The target is bacterial thioredoxin: MSQAVKPLKTQDFETEVLNNSKPVLLDFWAPWCGPCRMAKPILEQAAATFGDTVEVRTVNVDEEPALARAFGVQSIPTMVLMKDGKPIDAWVGVQPYDALVKRVESKAGLPPRVLRLN

The starting nanobody, numbered sequentially along its chain, is: QVQLVETGGGLVQPGGSLRLSCTASGFTVRDYVMNWVRQAPGKGLEWLSLILGPEGIKSYADSVKGRFTISRDNAKNTLYLQMNSLQPDDTAVYFCARYFVGGGPGGDGLKYHWGQGTQVTVSS

In silico complex, binder last:
């Protein structure tokens, strides 16, 4: 079963992000954003690596402008890592897969995973 | 210019209550994730609560659930923290804060715009 990167709507934010027992990585993006296309395959690979320990959700800033504004998103892609009902990290731009996974696991306080051969 | 001014701190006995206010300028509090955080003497920052966007969705740290309530008055562009059942370990400087994401490449991380803070002292 694939762990798909799934879209998030503002109306679902409370139940699916704030009240989620797992960390949630949010990708603020738009279809017109070139660097966002570079980030997508990296996010898909990271989501597969995380499995059930971290959820990866996308926020289309054209469809969810209030959510993007609430987090002060000024550039895309912007990543926001959520845990325990609050944001705990955020960054702008594309990161390589290894750096992305290390950052999320370290910041969310997850035990190191057994290395996977990619 | 983003500015945040906290007021309402003071000296209170254990078990007492205070309401903190945070008046914002340069942005509309209704549109942003707004937060209360505190810093006890010699300690790091502790996140307490947030209120999110137009719907006013709220979240609380376990240490303050049931005792503290975040709210806002959008007409006055003001954020509040109602603090009940205060104890000596609630003694701290309290700040309201708005998140932003720092810089472009190389200047990343979750950042806050802060006020100057307001002192709350709970003494037995």
């Amino acid at each position: 079963m694939s762990q798909a990167v799934k879209p998030l709507k503002t109306q679902d934010f409370e139940t699916e992000v704030l009240n989620n027992s797992k960390p949630v990585l949010l990708d603020f993006w738009a279809p017109w954003c070139g660097p966002c296309r570079m980030a997508k395959p990296i996010l898909e690979q990271a989501a597969a690596t995380f499995g059930d320990t971290v959820e990866v959700r996308t926020v289309n800033v054209d469809e969810e402008p209030a959510l993007a504004r609430a987090f002060g998103v000024q550039s895309i892609p912007t990543m926001v890592l959520m845990k325990d009902g609050k944001p705990i990290d955020a960054w702008v731009g594309v990161q390589p897969y290894d750096a992305l996974v290390k950052r999320v696991e370290s910041k969310a306080g997850l035990p190191p995973r057994v290395l996977r051969l990619n | 210019q983003v500015q945040l001014v906290e007021t309402g701190g003071g000296l209170v006995q254990p078990g007492g209550s205070l309401r903190l206010s945070c008046t914002a300028s340069g942005f509309t509090v209704r549109d942003y994730v707004m937060n209360w955080v505190r810093q006890a003497p010699g300690k790091g920052l502790e996140w307490l609560s947030l209120i999110l966007g137009p719907e006013g969705i709220k979240s609380y740290a376990d240490s303050v659930k049931g005792r503290f309530t975040i709210s806002r008055d959008n007409a006055k562009n003001t954020l509040y923290l109602q603090m009940n059942s205060l104890q000596p370990d609630d003694t701290a400087v309290y700040f309201c804060a708005r998140y932003f994401v720092g810089g472009g490449p190389g200047g990343d991380g979750l950042k806050y715009h802060w006020g100057q803070g307001t002192q709350v002292t709970v003494s037995s």

Every effect reported here rests on a computed assessment of a predicted interface, so neither structures nor outcomes are measured.

Y32F with L50T is a probable impairment on this target, and a large one. In the parent sequence, binder Y32 in CDR1 grazes target R69, A70 and G72, while binder L50 in CDR2 rests against target K86. The mutant cannot be placed reliably on the target, so there are no new contacts to show which mutation is responsible. Neither is kept.

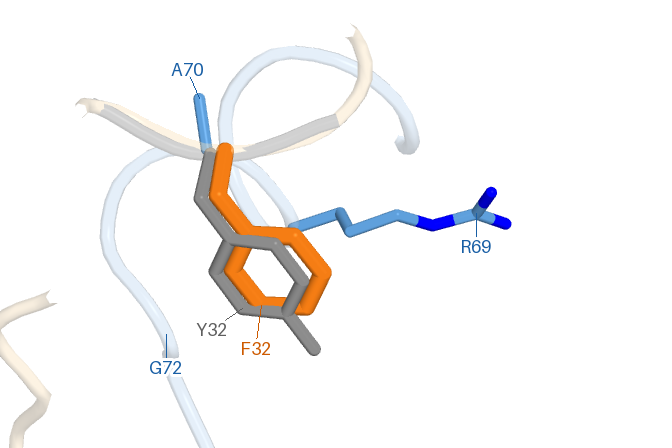
Y32F is shown near target R69, A70 and G72, with the old side chain gray, the new one orange and target residues blue. In every panel, a dashed line is a polar contact in that particular model; a bond that most other predictions lack is treated as absent in the text.

With L50Y installed, the nanobody is expected to prove a roughly equivalent binder. The tyrosine keeps the contact with target K86, reaches target G85 and hydrogen bonds to its backbone. Binder S59 loses its own bond to that backbone, and other contacts come and go, so gains and losses may cancel. The parent sequence stands.

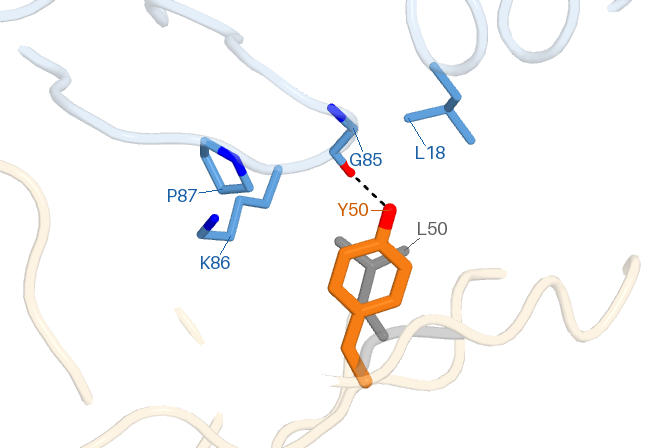
L50Y is shown with target L18, G85, K86 and P87.

Judged against the parent sequence, Y32F with I57L confers improved predicted binding. Binder F32 settles against target G72, which the tyrosine only brushed. In CDR2, L57 keeps the isoleucine's contact with target E14 and adds target L18. A closer nonpolar fit is a plausible reason, though the credit cannot be divided. Both mutations are carried forward, and the tolerance of F32 casts suspicion on L50T in the first mutant.

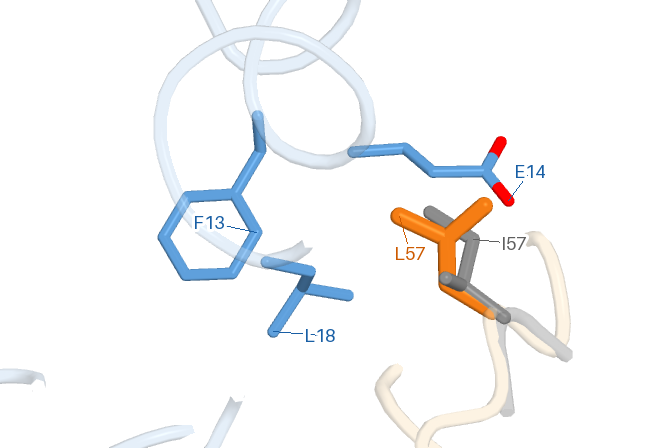
I57L is shown with target F13, E14 and L18.

In comparison to the new parent sequence, the binder carrying V33M and V101F shows essentially no change in predicted affinity. Binder position 33 retains its backbone hydrogen bond with target A70 and its contact with F71, but trades packing against A70 for P87. In CDR3, position 101 moves from target A90 and W91 to F71, V80 and A90. The larger side chains seem to rearrange the fit without improving it, and neither is kept.

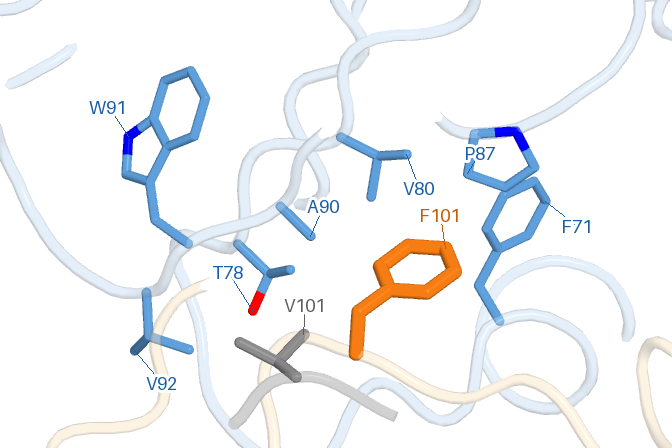
V101F is shown with target F71, T78, V80, P87, A90, W91 and V92.

For L50Y with L110E, predicted binding goes down sharply. Binder L110 in CDR3 lies along target P87, I88 and D89 in the parent sequence, whereas the mutant has no dependable bound arrangement. Since L50Y alone was neutral earlier, the glutamate is the likelier cause: it would replace nonpolar packing with a negative charge near target D89. Both are discarded.

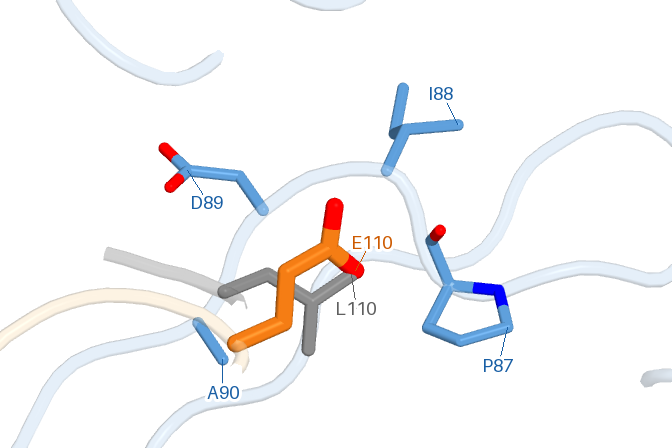
L110E is shown with target P87, I88, D89 and A90.

F32W with L50G is a probable severe impairment. The parent sequence sets binder F32 against target G72 and binder L50 against target K86, but no trustworthy complex emerges for the mutant. Tryptophan may be too bulky, or glycine may remove needed support for the lysine. The second reading agrees with the earlier loss when position 50 was shortened to threonine. The parent sequence is unchanged.

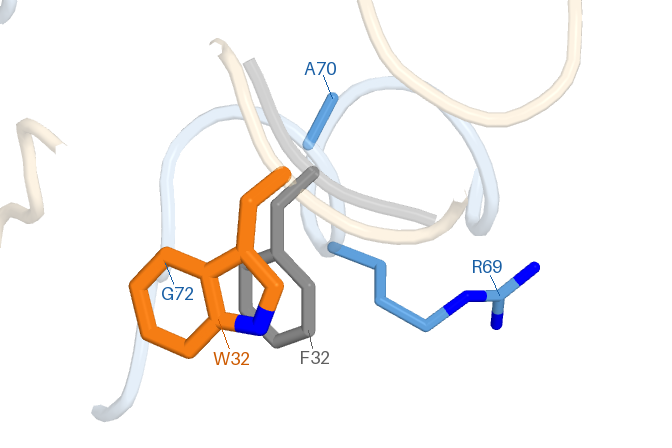
F32W is shown with target R69, A70 and G72.

With L57I and D108M installed, the nanobody is predicted to be an inferior binder. Returning to isoleucine gives up the contact with target L18. In CDR3, methionine replaces the salt bridge to target R103 with a backbone hydrogen bond, and neighboring binder G109 loses its backbone bond with target A90. Either mutation could account for the decline, and neither is kept.

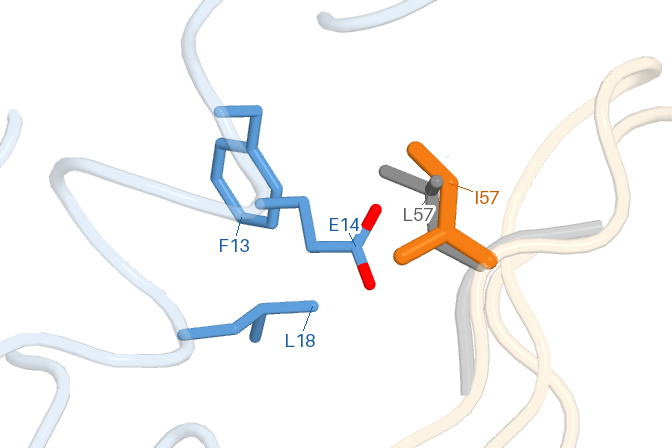
L57I is shown with target F13, E14 and L18.

Judged against the parent sequence, L57H confers diminished binding in the prediction. Histidine still touches target E14 and even hydrogen bonds to it, but lets go of target L18. This single mutation suggests that the nonpolar contact with L18 is worth more than the added polar bond, for which water competes. Leucine stays.

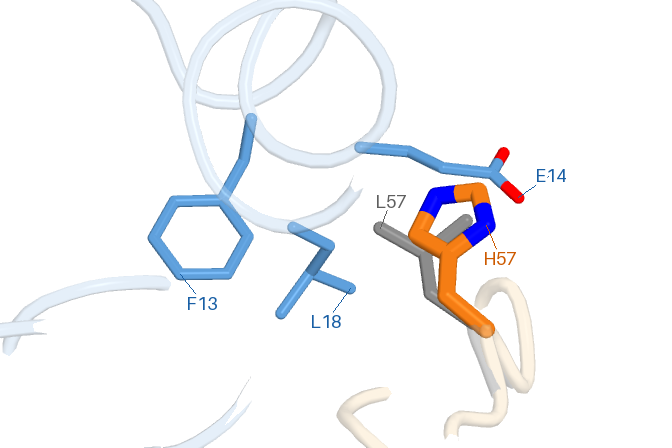
L57H is shown with target F13, E14 and L18.

Compared with the parent sequence, the binder carrying E55A and L110I shows about the same computed affinity. Binder E55 in CDR2 only skims target T10, so little is surrendered when alanine makes no lasting contact. Binder I110 covers target P87, I88 and D89 as leucine does, and adds A90. A similar aliphatic side chain appears acceptable here, but the pair is not adopted.

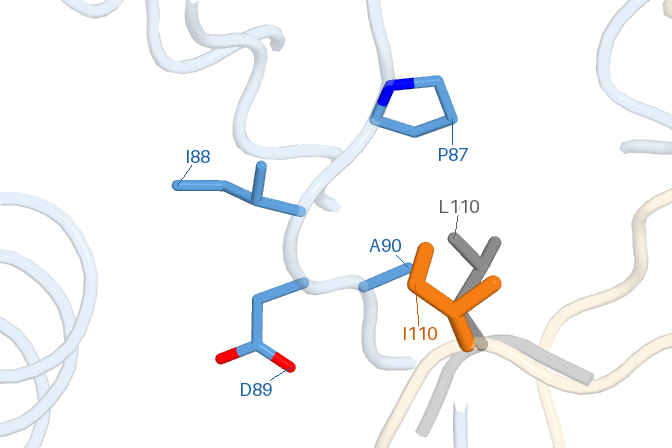
L110I is shown with target P87, I88, D89 and A90.

For F32V with P54W, modelled binding falls steeply. Valine loses the ring's contact with target G72 and merely brushes R69 and A70. Binder P54 in CDR2 lightly touches target A66, and the much larger tryptophan manages only a glancing contact with target R69. The whole binder shifts, perhaps because of bulk lost at one site or added at the other. Both mutations are dropped.

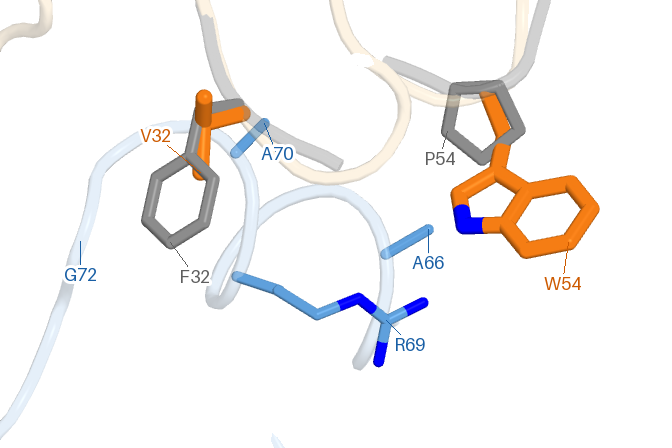
F32V and P54W are shown with target A66, R69, A70 and G72.

Y99F with G103A, both in CDR3, is a probable improvement. Binder F99 keeps the tyrosine's contact with target P87 and adds target F71, suggesting that a ring without a hydroxyl suits this nonpolar patch. Binder position 103 has no persistent contact as either residue, though alanine could stiffen the loop, so the credit remains open. The gain comes despite the loss of the salt bridge between binder D108 and target R103. Both mutations join the parent sequence.

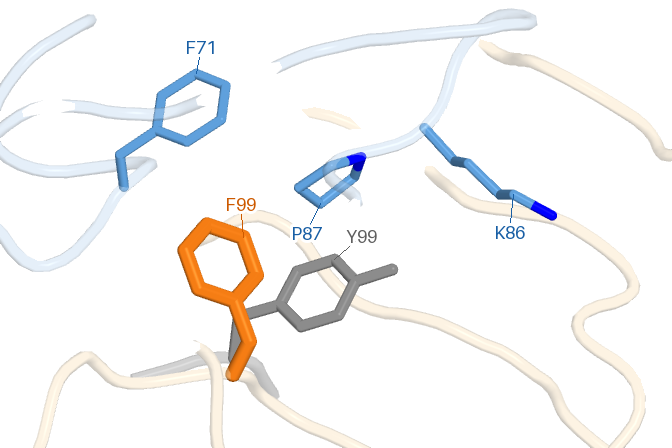
Y99F is shown with target F71, K86 and P87.

With S59Y installed, the nanobody is expected to prove a far inferior binder. The CDR2 serine hydrogen bonds to the backbone of target G85. Tyrosine spreads over target L18, D84 and G85 but forfeits that bond, while binder L50, L52 and L57 lose contact with target K86, F71 and F13, respectively. The large ring probably pries its neighbors away. Serine stays.

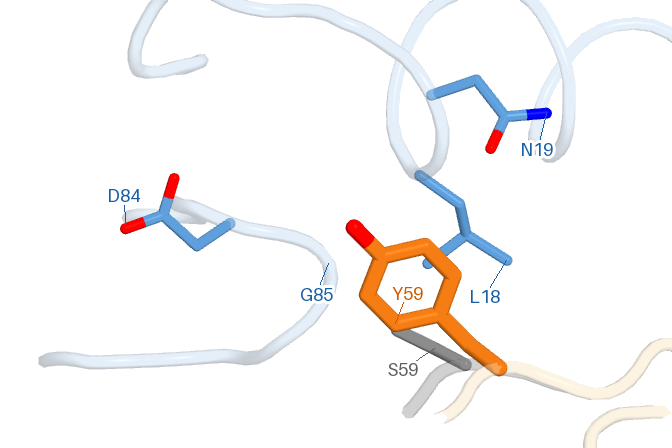
S59Y is shown with target L18, N19, D84 and G85.

Judged against the parent sequence, V101Y with L110F confers greatly diminished predicted binding. Binder Y101 leaves target W91 and V92 for F71, G72, T78 and V80, and hydrogen bonds to the F71 backbone. Binder F110 gains a backbone bond with target A90 but loses P87. Farther away, binder D31 loses its salt bridge with target R69. The many new contacts do not explain the drop, although two added rings may disturb how the binder sits. Neither is kept.

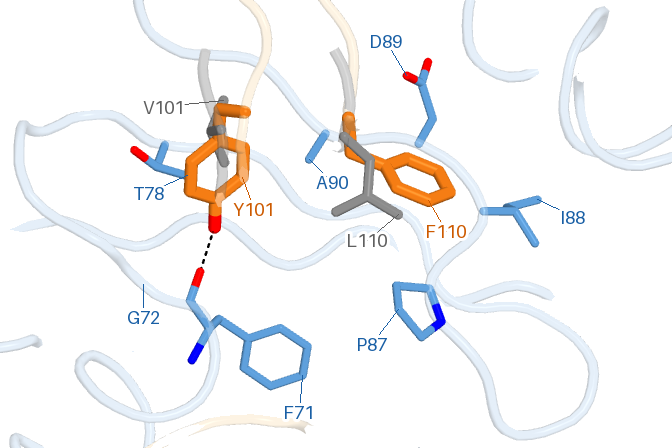
V101Y and L110F are shown with target F71, G72, T78 and P87 through A90.

In comparison to the parent sequence, the binder carrying V33F and L52M shows a large loss of modelled affinity. Binder F33 preserves the valine's contacts with target A70 and F71 and adds F13. Binder M52 in CDR2 holds target F13 but gives up F71. The salt bridge from binder D31 to target R69 disappears, as does the contact of binder L57 with target F13. Crowding around the two target rings is a reasonable inference, and the pair is discarded.

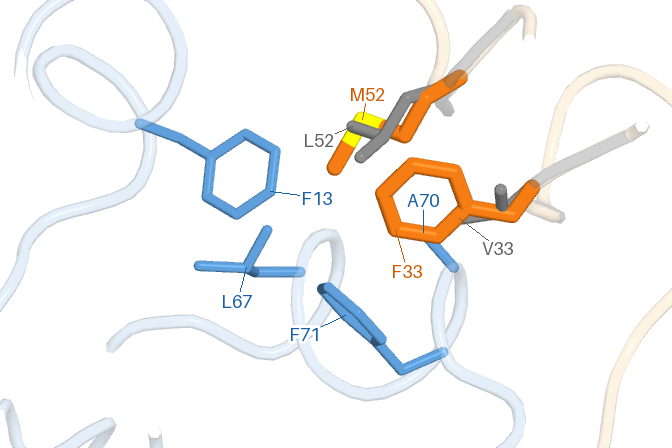
V33F and L52M are shown with target F13, L67, A70 and F71.

For P54N with G109Y, predicted binding goes down. In the current parent sequence, binder P54 rests on target A66, a contact that asparagine does not sustain. Binder Y109 lies across target A90, W91 and V92, where glycine made only faint contact, while binder L52 exchanges target F71 for L18. The added aromatic surface either fails to repay these losses or carries its own cost. The parent sequence stands.

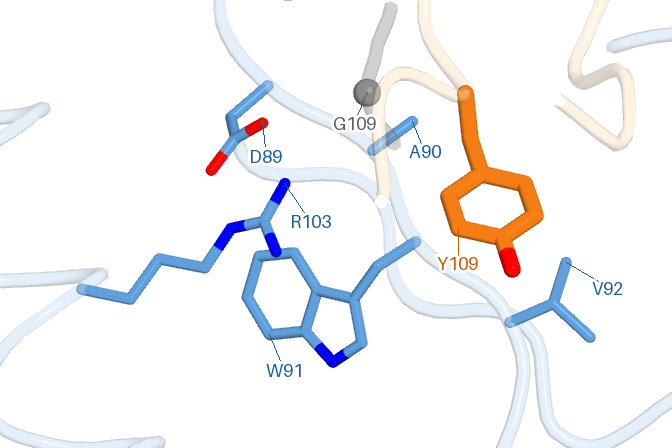
G109Y is shown with target D89, A90, W91, V92 and R103.

L52I is a probable improvement on this target. Leucine touches target F13 and F71, and isoleucine keeps both while adding L18. The two side chains are the same size, so the gain likely comes from shape, with branching nearer the backbone fitting this nonpolar cluster more closely. The mutation is kept.

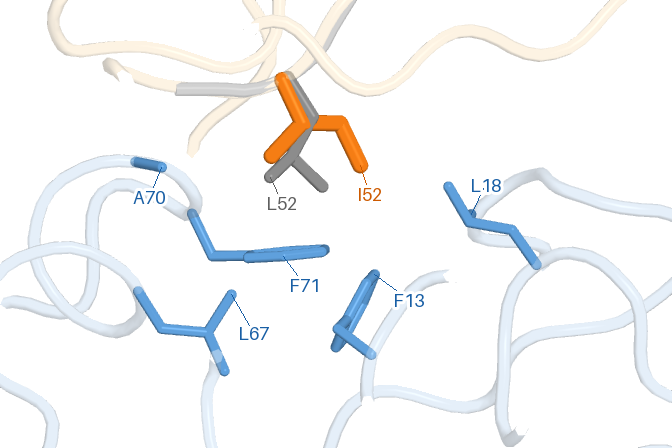
L52I is shown with target F13, L18, L67, A70 and F71.

The best design carries Y32F, L52I, I57L, Y99F and G103A. It is predicted to bind far better than the starting nanobody, and its interface is modelled with confidence.

Its sequence is: QVQLVETGGGLVQPGGSLRLSCTASGFTVRDFVMNWVRQAPGKGLEWLSLIIGPEGLKSYADSVKGRFTISRDNAKNTLYLQMNSLQPDDTAVYFCARFFVGAGPGGDGLKYHWGQGTQVTVSS

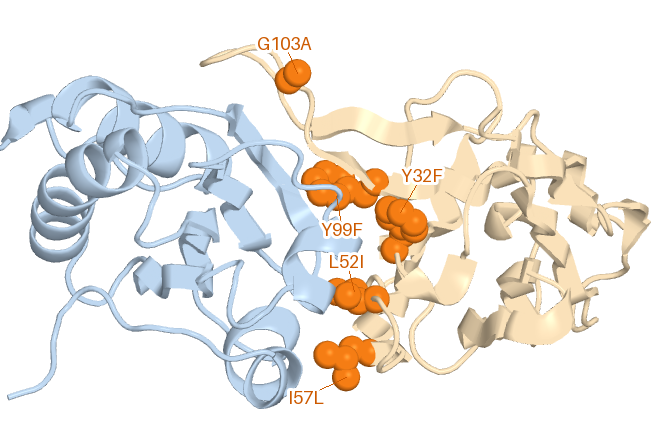
The whole final complex is shown with the target pale blue, the binder pale orange and the side chains that differ from the start as orange spheres.

Against this thioredoxin, the predictions favor closely fitted nonpolar side chains over target F13, L18, F71 and P87. The binder supplies these with isoleucine at 52, leucine at 57, phenylalanine at 99 and valine at 33. The evidence is most direct at 52 and 57, where single mutations were compared. Binder F32, beside target R69 in the final complex, and F99 each arrived with a second mutation.

Around that core, the predictions favor keeping the backbone hydrogen bonds from binder D31 and V33 to target A70 and from binder G109 to target A90, along with the salt bridge from binder D31 to target R69. Binder position 59 suits a small serine that bonds to target G85. Position 50 appears to need enough side chain to meet target K86, as leucine or tyrosine does, and position 110 suits leucine or isoleucine along target P87 to D89. The salt bridge to target R103 appears dispensable.

The predictions disfavor tyrosine at binder position 59 and histidine at 57. With less certainty, because the mutations came in pairs, they also disfavor shrinking 50, placing an acid at 110, using valine or tryptophan at 32, replacing P54, and adding rings at 33, 109 or 110. On this surface, a new contact seldom helps the predicted fit if it displaces those already in place.